# A minibinder against a Prevotella SH3b domain

The surface this binder covers combines strands and loops, with aromatic and aliphatic side chains lying among charged ones. It belongs to an SH3b domain-containing protein from Prevotella, and the sequence shown may be just one domain of that protein.

The target: MAAMACWSAQAQAVKPVKMVIGPDGMACEYIGETADKYHAMCQDDGWVDKKESRIEYWSPEKGKGWVCCRKADGKVNIYKSADAKSAVVGQLTSTKGYIPESAACLGLEKGWYKVNKDGVVGYVKARTAWWRAKSLD

The starting binder, 77 residues long: MSRRRRRIIVDVEPSPTDPNAYRATARVYESDADDPSTEVLTGTFNYSVPKAEAAKMGSMRSLRFFIRSYVRFLLDQ

Backbone model:
Amino acid sequence: MAAMACWSAQAQAVKPVKMVIGPDGMACEYIGETADKYHAMCQDDGWVDKKESRIEYWSPEKGKGWVCCRKADGKVNIYKSADAKSAVVGQLTSTKGYIPESAACLGLEKGWYKVNKDGVVGYVKARTAWWRAKSLD
Amino acid sequence: MSRRRRRIIVDVEPSPTDPNAYRATARVYESDADDPSTEVLTGTFNYSVPKAEAAKMGSMRSLRFFIRSYVRFLLDQ
Repeated sequence: MAAMACWSAQAQAVKPVKMVIGPDGMACEYIGETADKYHAMCQDDGWVDKKESRIEYWSPEKGKGWVCCRKADGKVNIYKSADAKSAVVGQLTSTKGYIPESAACLGLEKGWYKVNKDGVVGYVKARTAWWRAKSLD
Repeated sequence: MSRRRRRIIVDVEPSPTDPNAYRATARVYESDADDPSTEVLTGTFNYSVPKAEAAKMGSMRSLRFFIRSYVRFLLDQ
């Protein structure tokens, strides 16, 4: 098979999330707009004046967001380098009945999230993980 | 066609059984997008939140947002 076009890059691409950054600095997901307001989703939907806000596009490639184990009851290794044969330096665990552990996203390239979990910097295979945007106050 | 609206409301309180944790309850409400009176509770998720994990969020507001995002992710699987 010489299908060079699509199988790994597309499977690991994360669409940037359009974020509305309001006057209080809170980032909420964009869902629409009128002439002078953004419609944004945080806990529930709301409206923010455009002149008091800005748009940012968040993505893991830009070192935004957080990374968790993808499975609801499982764990994934954090590797020293972007190579599954490198040393395991930590884990991200998702335990039933608990919120999943999370690590700050530092980047994404070639199917690997670079993360910082409690001071431990390493790499997580993107297919085993879930990236999410985080609203910051 | 009628569109569905989903609201996820997260409440966080001190854990009644673990002084080093919060208890989070996420309630999922669904309605027709054009008729809010059709809104009904369709799911409830309960989580223990160790205080160390909560501290990573920086605020209670950010913690609620994280939990909402996780529940939405699970529902969209």

The binder's third strand forms backbone hydrogen bonds with the target's Gly97 and Ile99. Its first helix lies by the target's Glu101 and Ser102, and its second reaches across to Trp130 and Arg132. All structures and changes in binding here come from computation, not measurement. Each trial makes one or more swaps in the template, the best design so far, and is compared with it.

## The helices and the third strand

With methionine in place of Lys56, does the binder hold the target more tightly or less? Less tightly, by prediction. This first-helix lysine forms a salt bridge with the target's Asp118 and a hydrogen bond to the backbone of Ser102. Methionine is similarly long but uncharged, and only grazes them, which probably explains the loss. The template keeps lysine.

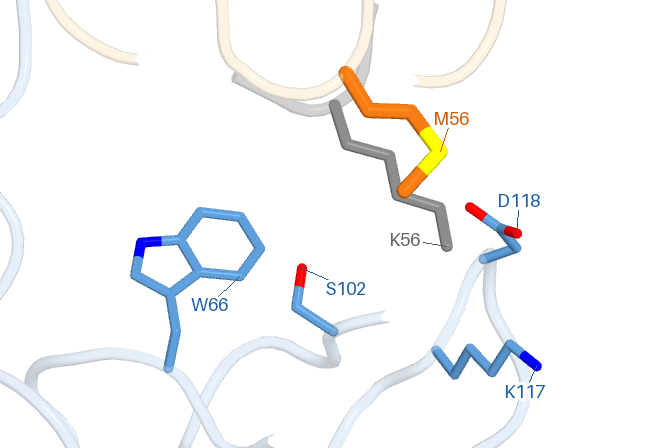
Methionine in place of Lys56 near the target's Ser102 and Asp118, with the old side chain gray, the new one orange and target residues blue. Throughout, dashed lines are the polar contacts of just the one model drawn; the text follows the consensus of the predictions, so the two can differ.

What follows from phenylalanine in place of Tyr47, on the binder's third strand? Enhanced binding is predicted, and this becomes the template. Either ring rests against the target's Tyr98 and Ile99, so the contacts do not explain the gain. Perhaps a hydroxyl is an unnecessary burden in these largely nonpolar surroundings.

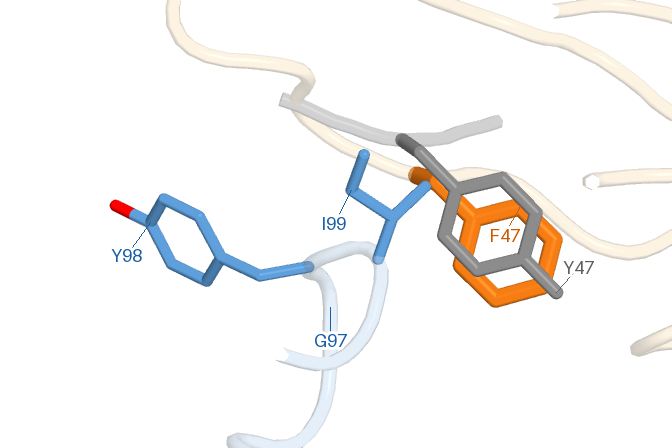
Phenylalanine in place of Tyr47, beside the target's Gly97, Tyr98 and Ile99.

Would glutamine in place of the binder's Phe66 help or hurt? It is expected to hurt badly. From the second helix, the ring lies against the target's Cys68, Ile99 and Pro100, a patch suited to a nonpolar partner. With glutamine, the binder cannot be placed reliably on the target, so there are no new contacts to interpret. Phenylalanine stays.

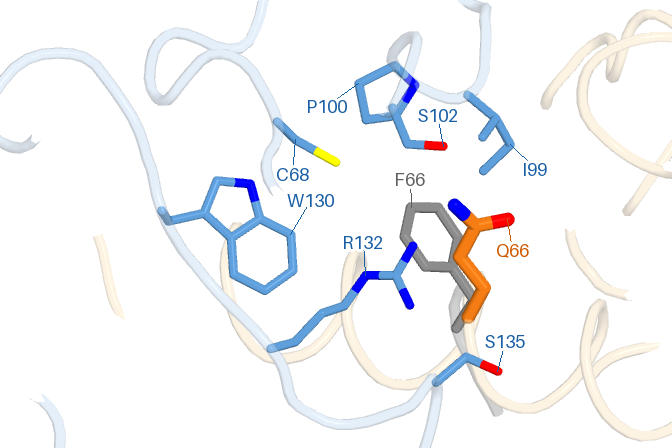
Glutamine in place of Phe66, with the target's Cys68, Ile99, Pro100 and Arg132.

Is binding better or worse with methionine in place of Phe45, on the binder's third strand? Better in the prediction, so the swap joins the template. Neither side chain touches the target consistently. Elsewhere, the binder's Arg5 gains a salt bridge with the target's Asp45, suggesting an indirect effect, perhaps through the packing of the binder's own strands.

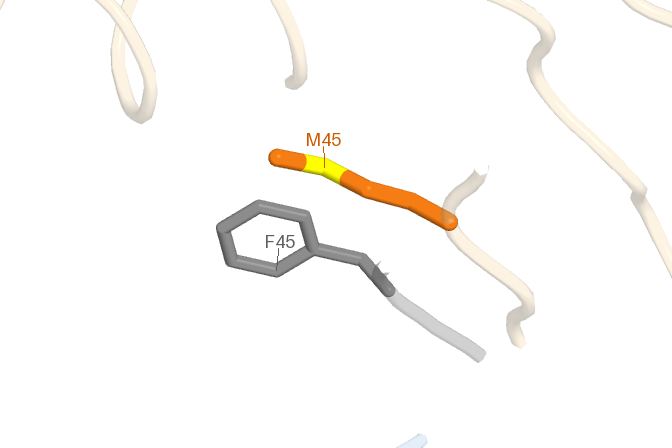
Methionine in place of Phe45, with no target residue near enough to draw.

On this updated template, what does glutamine in place of the binder's Phe66 do? Predicted binding is greatly reduced, and the swap is dropped. Here the ring touches the target's Trp66, Cys68, Ile99, Pro100 and Ser102. Glutamine instead leans on Arg132 and hydrogen-bonds to it, while the binder's Ser69 loses its own bond to that arginine. Despite a few gains elsewhere, this seems a poor trade for the ring's broad contact.

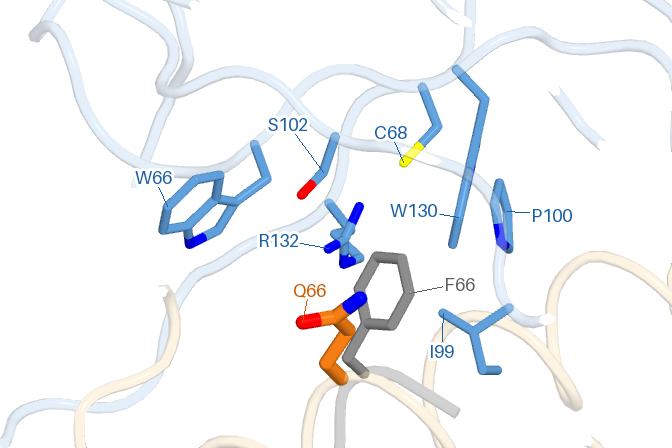
Glutamine in place of Phe66, among the target's Trp66, Ile99, Pro100 and Arg132.

## The strands and the neighbouring helices

Would the binder be helped or hurt by leucine in place of Val49, arginine in place of Lys56 and tyrosine in place of Arg72? Hurt severely, the prediction says, so none is kept. Leucine retains valine's contact with the target's Ile99. Arginine preserves the salt bridge to Asp118 but loses the hydrogen bonds to Ser102 and Lys134. On the second helix, tyrosine gives up a salt bridge with the target's Glu29 and meets Ser135 and Leu136 instead. No single swap can be blamed.

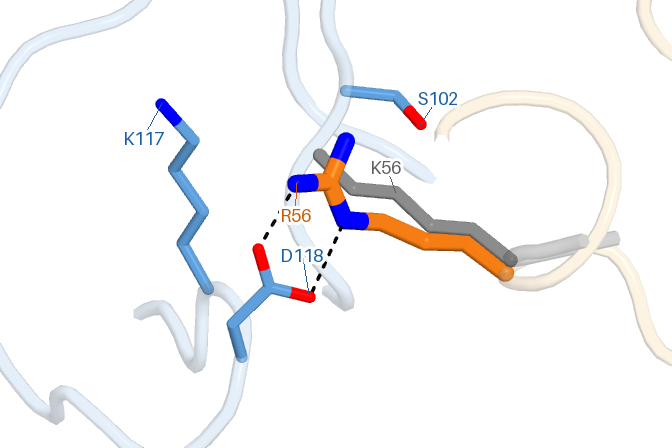
Arginine in place of Lys56, near the target's Ser102, Lys117 and Asp118.

Does threonine in place of Ile9, on the binder's first strand, strengthen or weaken the interaction? Neither; predicted binding looks about equal. Isoleucine only brushes the target's Asp44, and threonine has no lasting contact, so there appears to be little at stake for the interface. The template is unchanged.

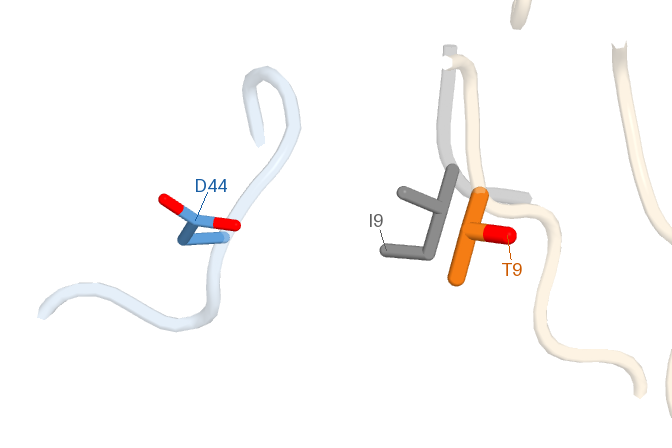
Threonine in place of Ile9, near the target's Asp44.

What is the consequence of lysine in place of Pro50, on the binder's third strand? Reduced binding is computed, and proline stays. Both residues lie against the target's Tyr98, but the binder's Val10 loses its backbone hydrogen bond to the target's Gln43. Proline's rigidity may help position the strands, although the local contacts do not show this.

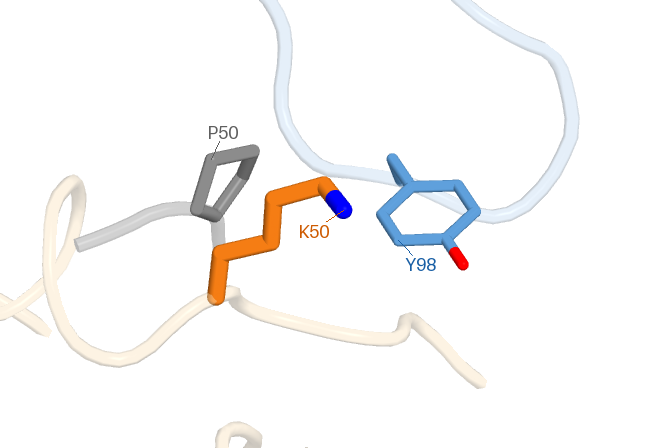
Lysine in place of Pro50, beside the target's Tyr98.

Would phenylalanine in place of Ala21, glutamine in place of Phe66 and glutamine in place of Ser69 help or hurt the binder? They are predicted to hurt greatly and are discarded. Ala21, on the second strand, has no regular target contact, whereas Phe66 covers the patch around the target's Pro100 and Ser69 hydrogen-bonds to Arg132. The variant yields no trustworthy arrangement on the target, leaving each swap's part unknown.

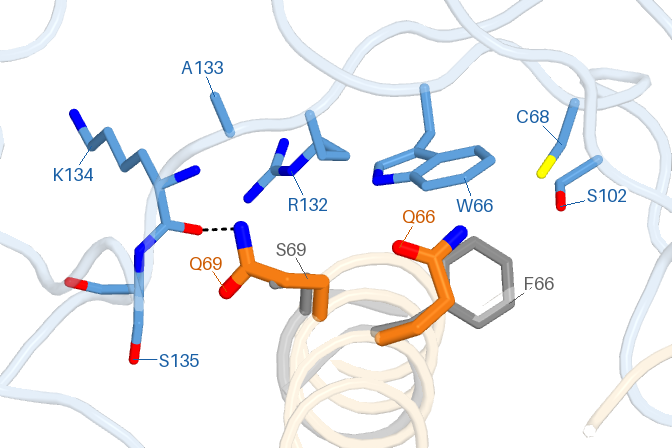
Glutamines in place of Phe66 and Ser69, with the target's Trp66, Arg132, Ala133 and Lys134.

Is binding better or worse with methionine in place of the binder's Phe47? Far worse, as modelled, so phenylalanine remains. The ring sits against the target's Tyr98 and Ile99, while methionine merely skims them and Gly97. The binder's Arg64 also loses its hydrogen bond to the target's Gln43. A flat, rigid ring seems to fill this site better than a flexible chain.

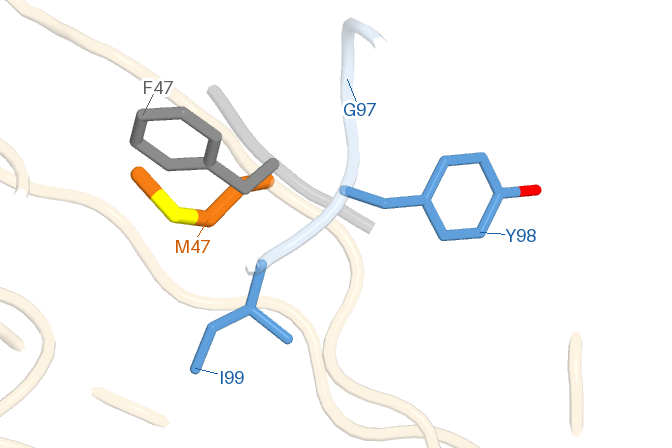
Methionine in place of Phe47, by the target's Gly97, Tyr98 and Ile99.

## Around the second helix

What comes of leucine in place of Phe73, on the binder's second helix? Predicted binding falls sharply, and the swap is set aside. Phenylalanine reaches the target's Arg70 and Trp130, but leucine touches only the tryptophan. The binder also loses polar links to the target's Asp45, Gln43 and Arg132, suggesting that the larger ring helps steady the wider interface.

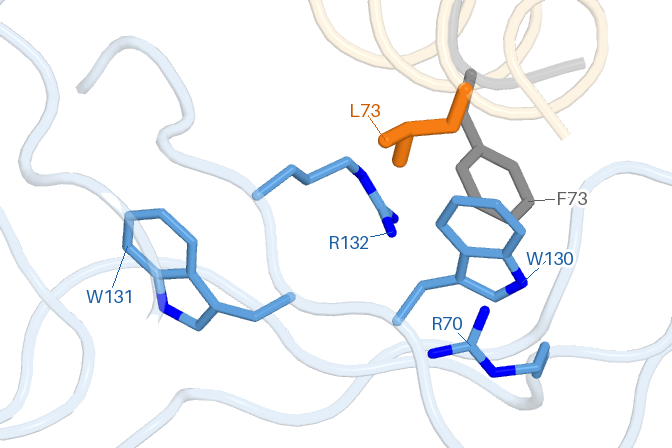
Leucine in place of Phe73, near the target's Arg70 and Trp130.

Would glutamate in place of the binder's Phe66 help or hurt? It should hurt considerably, by the computation, and is not retained. No dependable placement of the binder emerges. Although the target's Arg132 offers an opposite charge nearby, that may not repay losing the ring and bringing a carboxylate toward Ile99 and Pro100.

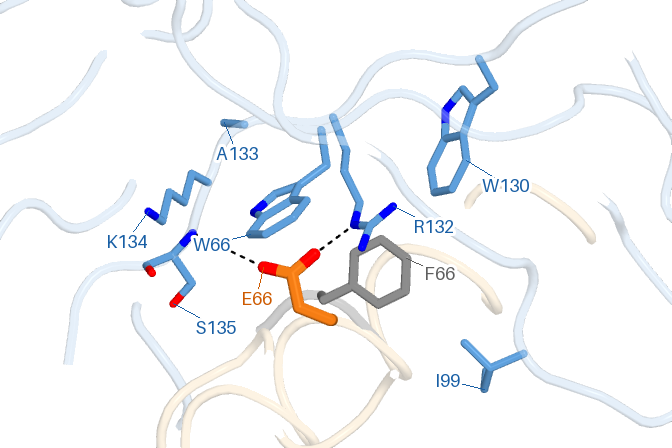
Glutamate in place of Phe66, with the target's Trp66, Ile99, Arg132 and Lys134.

Does the binder do better or worse with threonine in place of Ser62, methionine in place of Phe73 and tyrosine in place of Leu74? Predicted binding is much worse, and the template stands. On the second helix, Ser62 hydrogen-bonds to the backbone of the target's Ser135, Phe73 meets Arg70 and Trp130, and Leu74 just reaches Ala72. The variant's position is too uncertain to describe. Losing the ring at 73 may contribute, but these swaps cannot be separated.

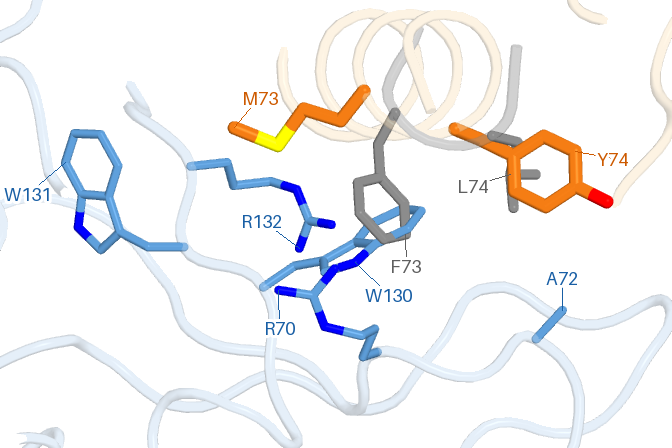
Methionine in place of Phe73 and tyrosine in place of Leu74, near the target's Arg70, Ala72 and Trp130.

What happens with glycine in place of Ser59, in the binder's loop before the second helix? Greatly reduced binding is expected, so serine stays. Serine nestles against the target's Asp137 and hydrogen-bonds to it. Glycine loses that contact, and the binder's Ser69 loses its bond to the target's Arg132. The missing hydroxyl and a looser loop could both matter.

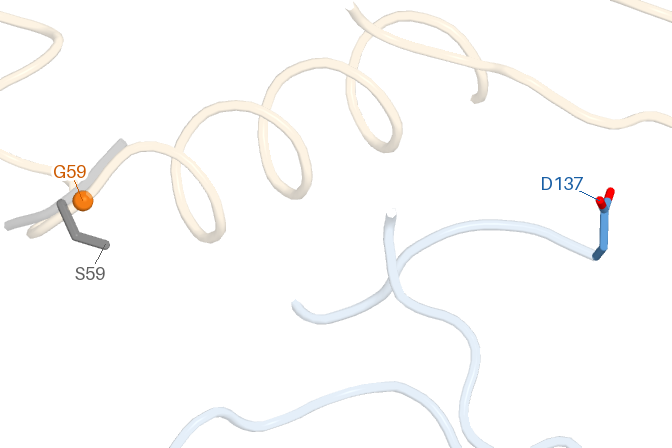
Glycine in place of Ser59, near the target's Asp137.

Would glutamine in place of Phe66, glutamine in place of Ser69 and histidine in place of Arg72 help or hurt the binder? They are predicted to help, and all three enter the template. The binder shifts on the target. Gln66 gives up the ring's nonpolar patch and hydrogen-bonds to the target's Arg132 and the backbone of Ala133 and Lys134. Gln69 trades serine's bond to Arg132 for one to Ala133's backbone. His72 replaces the salt bridge to the target's Glu29 with a hydrogen bond and removes a like-charge encounter with Arg132. The binder's Arg7 also takes over the Asp45 salt bridge from Arg5.

The same glutamines fare poorly alongside the binder's Phe21 and Arg72, as does Gln66 alone. Their value therefore seems to depend on context, and the credit belongs to the combination.

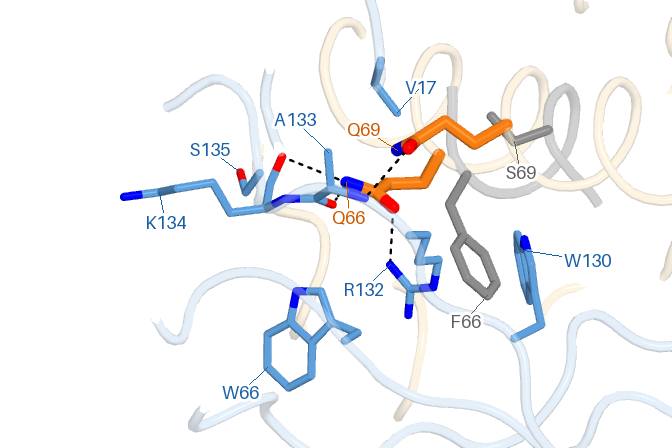
Glutamines in place of Phe66 and Ser69, with the target's Arg132, Ala133 and Lys134.

Is binding better or worse when the binder has leucine in place of Phe47, phenylalanine in place of Lys51 and phenylalanine in place of Gln66? Far worse, according to the prediction, so none carries forward. The binder shifts again. Leucine touches the target's Gly97 and Tyr98 as well as Ile99, while first-helix position 51 makes no consistent contact either way. Phe66 regains the target's Cys68, Ile99 and Pro100 but forfeits glutamine's hydrogen bonds, and the binder's Arg7 loses the target's Ile31 and Asp45. Those losses may matter, though no swap is isolated.

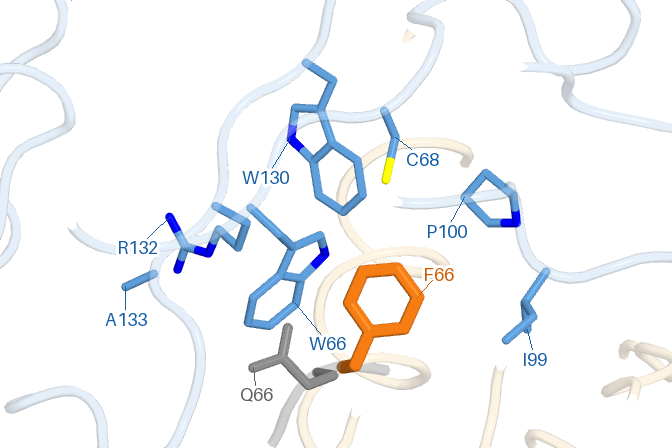
Phenylalanine in place of Gln66, among the target's Cys68, Ile99, Pro100 and Arg132.

## The interface as a whole

The best design carries Met45, Phe47, Gln66, Gln69 and His72. It is predicted to bind far better than the starting binder, with a confidently modelled interface.

Its sequence: MSRRRRRIIVDVEPSPTDPNAYRATARVYESDADDPSTEVLTGTMNFSVPKAEAAKMGSMRSLRFQIRQYVHFLLDQ

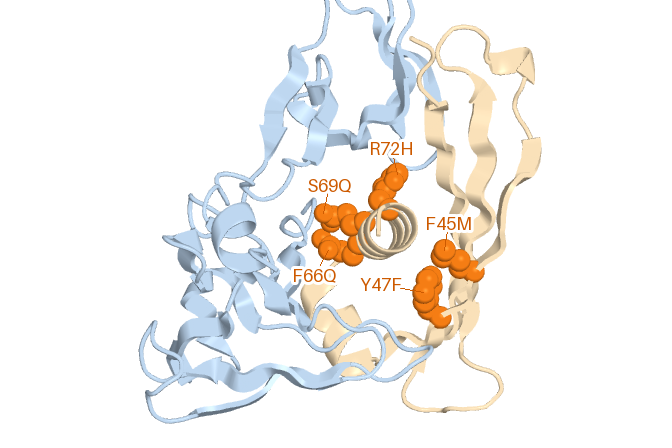
The final complex, with the target pale blue, the binder pale orange and side chains that differ from the start as orange spheres.

Along the target's Gly97 to Ile99, the predictions favor a binder strand with phenylalanine at 47 and proline at 50, held by Ser48's backbone hydrogen bonds. Earlier on that strand, they prefer methionine at 45, apparently for indirect reasons. They also favor Phe73 against the target's Arg70 and Trp130, Ser59 beside Asp137, and Lys56 reaching the backbone of Ser102.

Binder position 66 depends on its neighbours. With Ser69 and Arg72, the predictions favor phenylalanine on the patch around the target's Pro100. They favor more strongly the set of Gln66, Gln69 and His72, which hydrogen-bonds to the target's Arg132, nearby backbone and Glu29. They discourage glutamine or glutamate alone at 66, smaller or more flexible substitutes for the rings at 47 and 73, and stripping the polar groups from 56 or 59.